# A nanobody against a MerR family regulator

A phenylalanine on a helix is the landmark of this site on a MerR family transcriptional regulator from Ligilactobacillus agilis, with aliphatic residues, threonines and lysines nearby.

Target, possibly a single domain: MIAEEKYYRIGEVAKLYNLTTPTIRFYEEIGLFPNLKRSAGSLRMFSAEELACIEDVECLKKTGMPLKDIADYIKWKQAGDSNLLQRLELIIKRAQTSDFNQGSSPLN

Starting nanobody: EVQLVESGGGLVQPGGSLRLSCAASGYTSSIQLMGWYRQAPGKGREFVAAIERSGSTIYADSVKGRFTISRDNSKNTVYLQMNSLRAEDTAVYYCAASEDIGGPFDYWGQGTQVTVSS

Co-folded model of the target and the binder:
Amino acid sequence: MIAEEKYYRIGEVAKLYNLTTPTIRFYEEIGLFPNLKRSAGSLRMFSAEELACIEDVECLKKTGMPLKDIADYIKWKQAGDSNLLQRLELIIKRAQTSDFNQGSSPLN
Amino acid sequence: EVQLVESGGGLVQPGGSLRLSCAASGYTSSIQLMGWYRQAPGKGREFVAAIERSGSTIYADSVKGRFTISRDNSKNTVYLQMNSLRAEDTAVYYCAASEDIGGPFDYWGQGTQVTVSS
Repeated sequence: MIAEEKYYRIGEVAKLYNLTTPTIRFYEEIGLFPNLKRSAGSLRMFSAEELACIEDVECLKKTGMPLKDIADYIKWKQAGDSNLLQRLELIIKRAQTSDFNQGSSPLN
Repeated sequence: EVQLVESGGGLVQPGGSLRLSCAASGYTSSIQLMGWYRQAPGKGREFVAAIERSGSTIYADSVKGRFTISRDNSKNTVYLQMNSLRAEDTAVYYCAASEDIGGPFDYWGQGTQVTVSS
């Protein structure tokens, strides 16, 4: 009946995504985890929400997107109500930098 | 090896401005990210701003619109222009650098004191 929410410690998160703990702390510092909870001993408790944010960041980093743009995307996604317009803007920005060859060549 | 030296701290009145400088030396061509942190008395270290090698900038919400991070043509010096200073901006400001755009910051300066008081 009660779904138990899983929480991960920063070291477990680092292992899951092959990151370092200082990298994950930096993501927190630039505002990627606004709802991050802390234990009584001030230890970070990462939920599925924070893991999804990390997955987005790591995926977008692979495209060469500047960290500022990644942070803006995450913030807009977390706001919820402006997702469509901001996602379209991001896609248009990527299309302009990559041109339409990726979208026009289904060869592979 | 990268060495970072901050300068430009001092005493300033509320509403005033200061410009901090961070001179980097050593093998600086590997640096992808430089930034500023601050630590107020009795508080933990707080992120202020960062600039990527590409020129893209990131700011903490508490300083957006008031602070501007930039770097000169040599790419060896990063600046923090601090405008509309408030008492809560009083802290030791540290320059930091990373070889990775996602952090972590591996290189740190010794810090420069900024005091905002009338």

Every structure and binding outcome here comes from computation, with nothing measured. Numbering runs sequentially along each chain, without an antibody scheme.

Initially, nanobody L33, F47 and F105 rest against that phenylalanine, target F26. Nanobody Y37 hydrogen-bonds to target E29, while E52 and I58 in CDR2 meet target P66 through K68. Each candidate mutates the baseline, the best nanobody so far.

1. T57A shortens a CDR2 residue that only grazes target K68. Predicted affinity rises, and this becomes the baseline. The alanine also grazes K68, while nanobody L33 gains contact with target L67. The effect may be indirect.

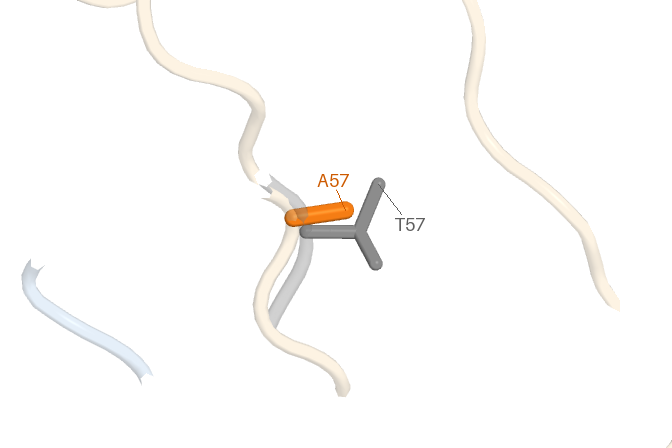
T57A, with no target residue near enough to draw; close-ups show old side chains gray, new ones orange and target residues blue. Only one of the repeated predictions is pictured each time, with dashes for its possible hydrogen bonds; a bond that most other predictions lack is treated as absent in the text.

2. P104N and F105W alter CDR3, where proline lies against target P22 and T23, and phenylalanine against F26. The pair is predicted to be beneficial and is kept. N104 hydrogen-bonds to target T20 and T23, W105 retains the F26 contact, and nanobody G102 gains a backbone bond to T23. An amide plausibly suits these hydroxyl-bearing threonines, though either mutation could contribute.

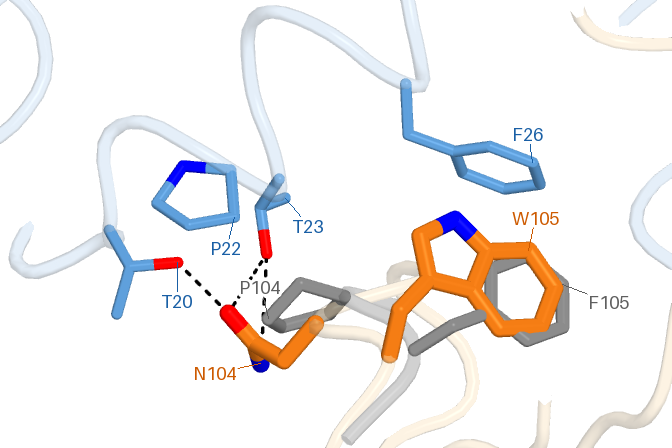
P104N and F105W with target T20, P22, T23 and F26.

3. L33M changes the CDR1 leucine on target F26, A50G trims a CDR2 residue grazing that ring, and G103L enlarges a CDR3 glycine skimming P22, T23 and F26. Predicted affinity falls sharply. No reliable binding geometry emerges, so the cause is unresolved.

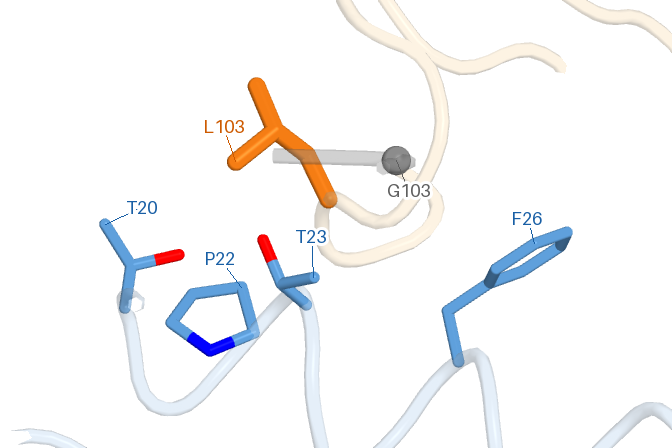
G103L with target T20, P22, T23 and F26.

4. A50H, I101R and N104T replace residues that respectively brush target F26, lean on K61, and bond to T20 and T23. The set is predicted to be strongly deleterious. The complex cannot be modelled confidently; arginine beside a positive lysine is one possible problem.

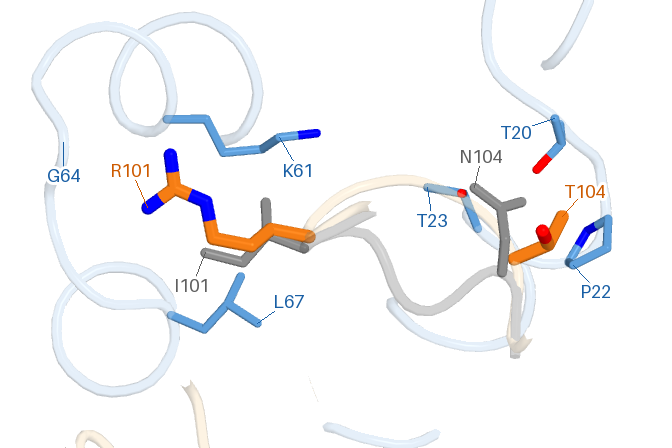
N104T and I101R overlaid on the baseline pose, with target T20, P22, T23, K61 and L67.

5. L33F makes a contact with target F26 aromatic, and D100Q changes a CDR3 residue with no stable partner. Predicted affinity falls steeply, leaving the placement uncertain. A rigid ring may fit less well than leucine, but the mutations are not separated.

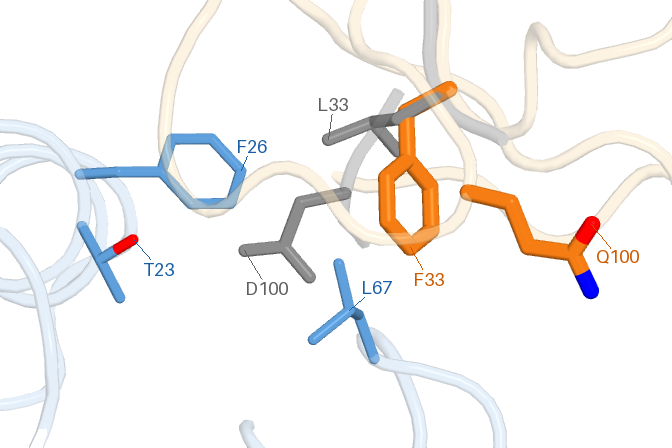
L33F and D100Q overlaid on the baseline pose, with target T23, F26 and L67.

6. G102A adds a methyl where the CDR3 backbone bonds to target T23. It is predicted to be neutral and is not kept. Alanine preserves the bond and nestles against T23, while nanobody N104 loses its packing against target T20. A small side chain apparently fits.

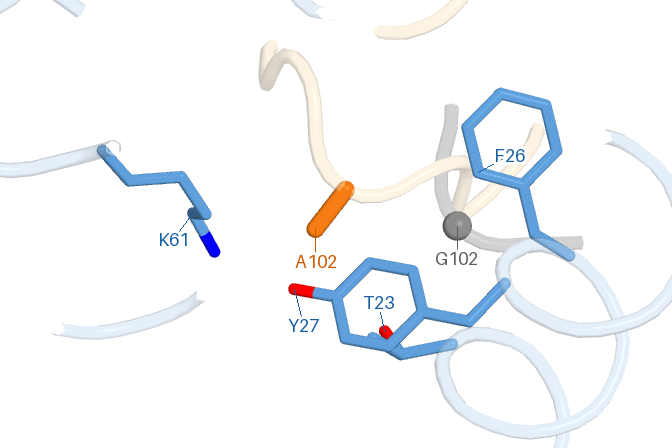
G102A with target T23, F26, Y27 and K61.

7. D100S changes the unpartnered aspartate, N104G removes the amide bonded to target T20 and T23, and W105F shrinks the ring on F26. Predicted affinity falls. F105 still meets F26, but the hydrogen bonds from nanobody positions 104 and 102 disappear, a likely source of the loss.

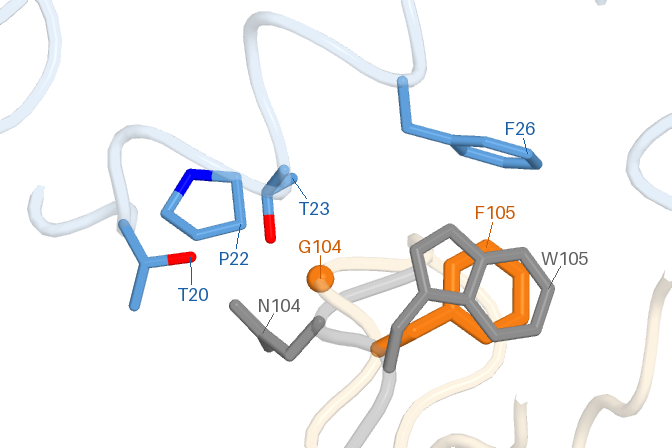
N104G and W105F with target T20, P22, T23 and F26.

8. G102K puts a long, positive side chain on the residue bonded to target T23. Alone, it is predicted to be strongly deleterious, with no dependable pose. Since alanine is tolerated, crowding or repulsion from nearby target K61 may be responsible.

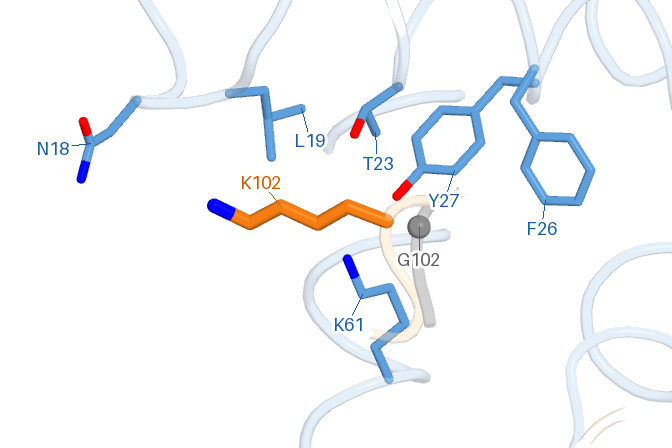
G102K overlaid on the baseline pose, with target T23, F26, Y27 and K61.

9. S56K replaces a CDR2 serine grazing target P66 and K68, I58T changes the residue against I30, and G103Y enlarges the glycine near P22, T23 and F26. There is a large fall in predicted affinity, and the docking is uncertain. Charge repulsion, lost hydrophobic contact and crowding are all possible.

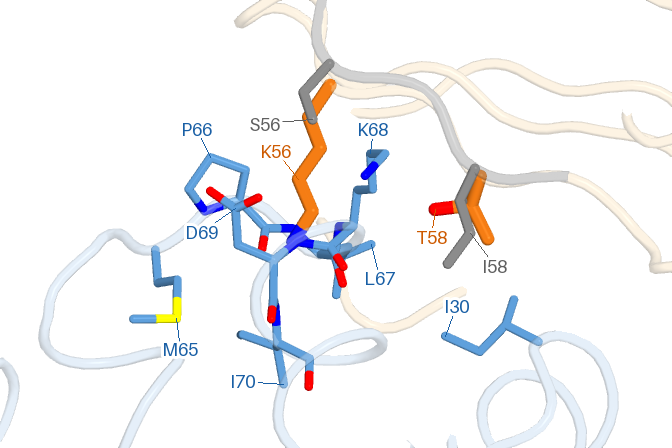
I58T and S56K overlaid on the baseline pose, with target I30, P66, L67 and K68.

10. I101Y and G103I add bulk to CDR3, at the isoleucine against target K61 and the glycine skimming P22, T23 and F26. Together they are predicted to be highly deleterious. No convincing complex forms in the model, perhaps because the loop needs compactness or glycine's backbone freedom.

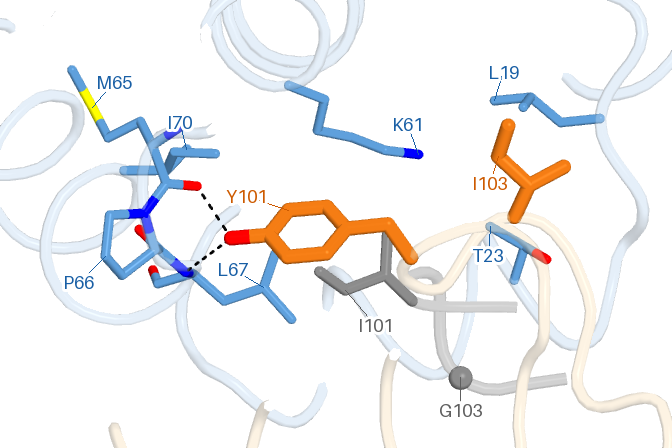
I101Y and G103I with target T23, K61, P66 and L67.

11. S56G removes the serine grazing target P66 and K68, G102D adds an acid where the backbone bonds to T23, and D106A changes a CDR3 residue without a steady contact. Predicted affinity rises, and all three enter the baseline. D102 keeps the bond, lies against T23 and forms a salt bridge with target K61. In CDR2, E52 bonds to the backbone of target K68 and I58 contacts L67 and K68, as at the start. Either loop could explain the gain.

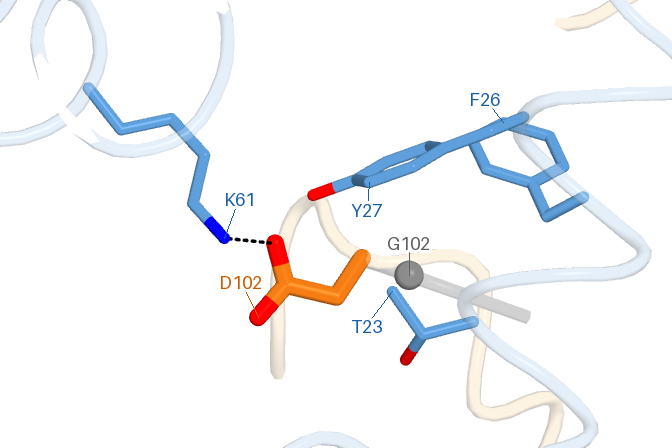
G102D with target T23, F26, Y27 and K61.

12. I101E puts a charge on a residue now only brushing target F26 and L67. Predicted affinity falls sharply, and no pose is trustworthy. These hydrophobic neighbors probably offer little compensation for stripping water from a carboxylate.

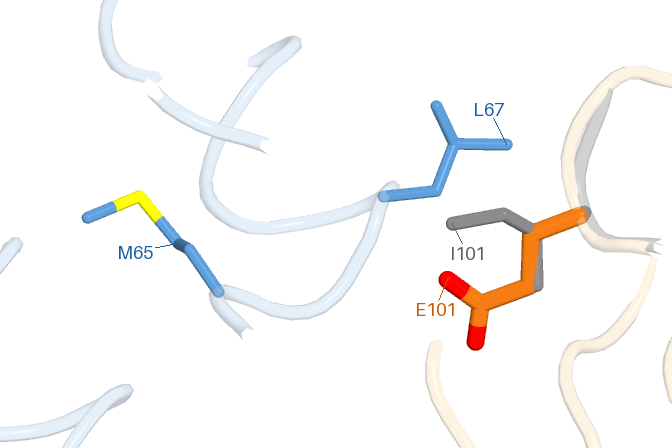
I101E overlaid on the baseline pose, with target M65 and L67.

13. I58H, G103F and N104Y introduce rings at residues that respectively contact target I30, L67 and K68, skim P22 and F26, and bond to T20 and T23. The trio is predicted to be strongly deleterious. With the geometry unresolved, no single ring can be blamed.

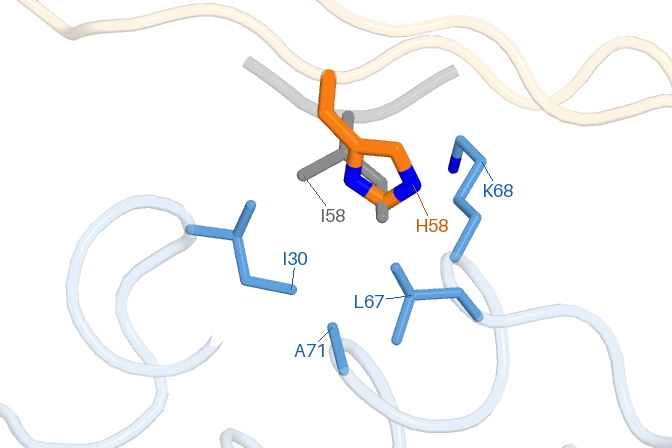
I58H with target I30, L67, K68 and A71.

14. L33D, I58M and N104R alter the contacts with target F26, the patch around I30, and T20 and T23, respectively. Predicted affinity falls a long way. The nanobody docks differently: D33 forms a salt bridge with target R25, M58 moves onto P22, T23 and F26, and R104 makes only glancing contacts. These new contacts apparently cannot replace the original ones.

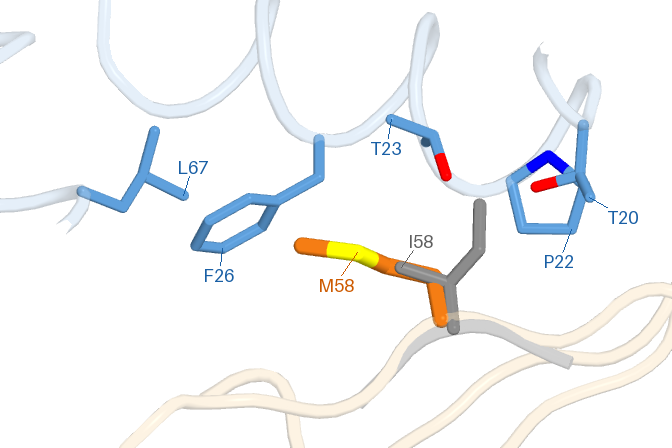
I58M with target T20, P22, T23, F26 and L67, the baseline nanobody overlaid on the candidate's pose.

15. D102N removes the charge from the residue touching target T23 and paired with K61. Predicted affinity holds about level, so aspartate stays. Asparagine keeps the T23 contacts and hydrogen-bonds to K61, suggesting that a short polar group suffices without a salt bridge.

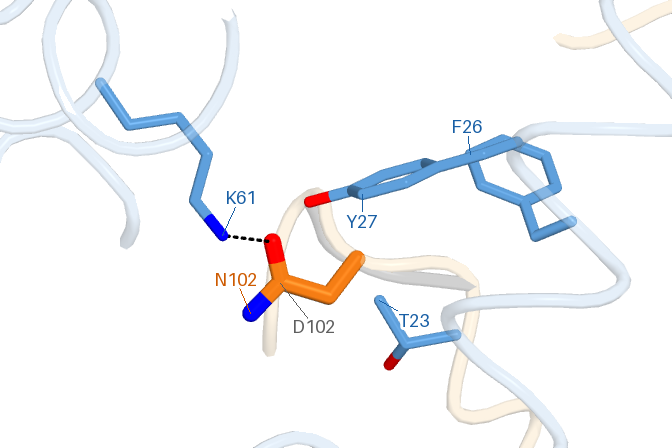
D102N with target T23, F26, Y27 and K61.

16. G56Q enlarges the glycine grazing target K68, D102H replaces the partner of T23 and K61, and N104Y replaces the amide bonded to T20 and T23. The combination is predicted to be severely deleterious. Q56 touches target P66, H102 meets T23 and K61, and Y104 meets P22. The salt bridge and hydrogen bonds at both CDR3 positions are gone, and packing seems a poor substitute.

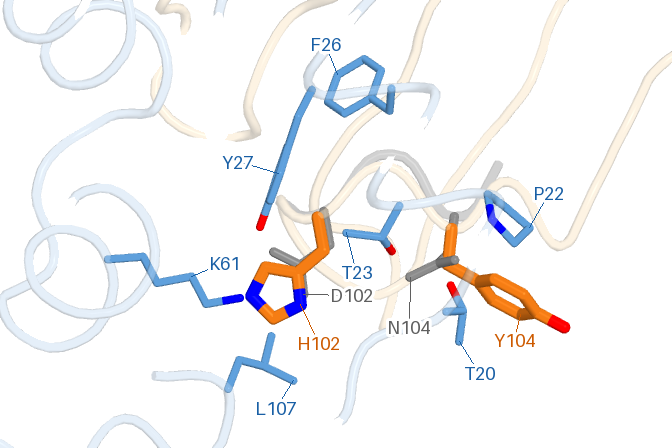
D102H and N104Y with target T20, P22, T23, F26 and K61.

17. L33Y changes the leucine on target F26, G56S restores the serine near K68, and G103D charges the glycine beside P22 and F26. Predicted affinity falls steeply, with no credible pose. Earlier baselines tolerate S56, so suspicion rests on the other two mutations.

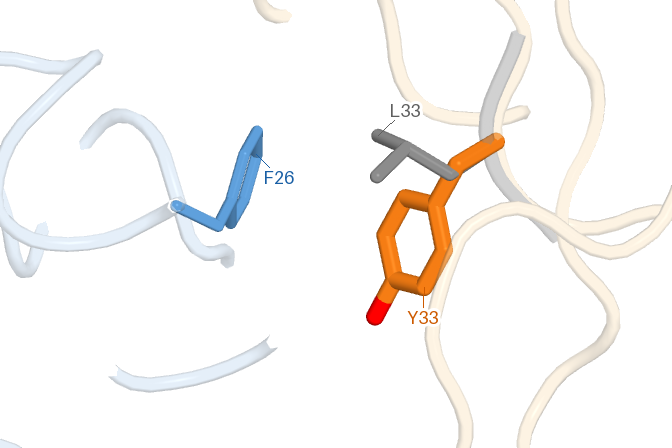
L33Y overlaid on the baseline pose, with target F26.

18. L33V shortens the contact with target F26, A57E adds an acid near K68, and I101L reshapes the residue brushing F26 and L67. The set is predicted to be deleterious. L101 meets target L67 and nanobody S54 meets P66, but E57 only grazes K68. Nanobody V33 and F47 lack the F26 contacts, I58 loses L67, and N104 loses its T20 bond. Valine may be too short to support the interface.

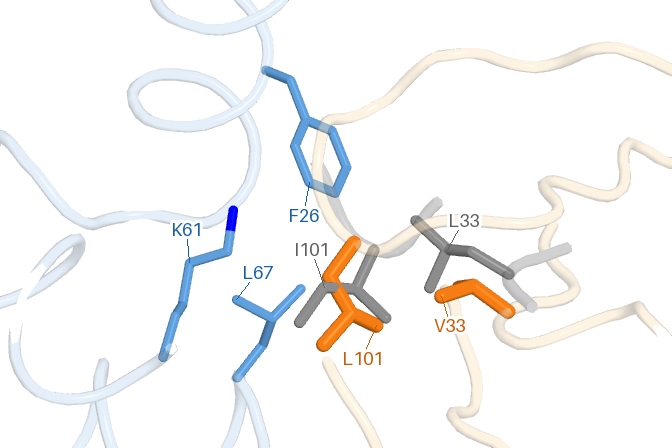
I101L and L33V with target F26, K61 and L67.

Candidate 11 is the best overall, carrying S56G, T57A, G102D, P104N, F105W and D106A. Its interface is modelled confidently, and its predicted affinity is far above the start.

Final nanobody: EVQLVESGGGLVQPGGSLRLSCAASGYTSSIQLMGWYRQAPGKGREFVAAIERSGGAIYADSVKGRFTISRDNSKNTVYLQMNSLRAEDTAVYYCAASEDIDGNWAYWGQGTQVTVSS

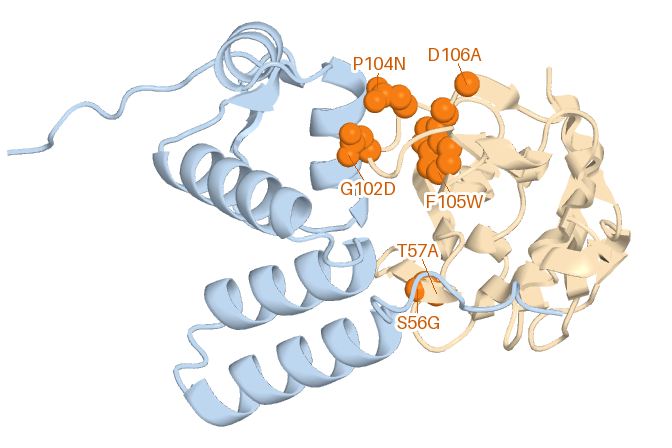
The final complex, target pale blue and nanobody pale orange, with mutated side chains as orange spheres.

The predictions favor hydrophobic cover for target F26 from nanobody L33, F47 and W105, with I58 against target I30, L67 and K68. They favor short polar side chains in CDR3: asparagine at 104 for target T20 and T23, and aspartate or asparagine at 102 for K61. Nanobody Y37 bonds to target E29, and E52 to the backbone of L67 and K68, though neither is varied here.

The clearest things to avoid, by these predictions, are lysine at nanobody position 102 and glutamate at 101, where a hydrophobic residue seems preferred. Leucine at 33, isoleucine at 58 and glycine at 103 also look worth keeping: every replacement accompanies lower predicted affinity, although always alongside other mutations.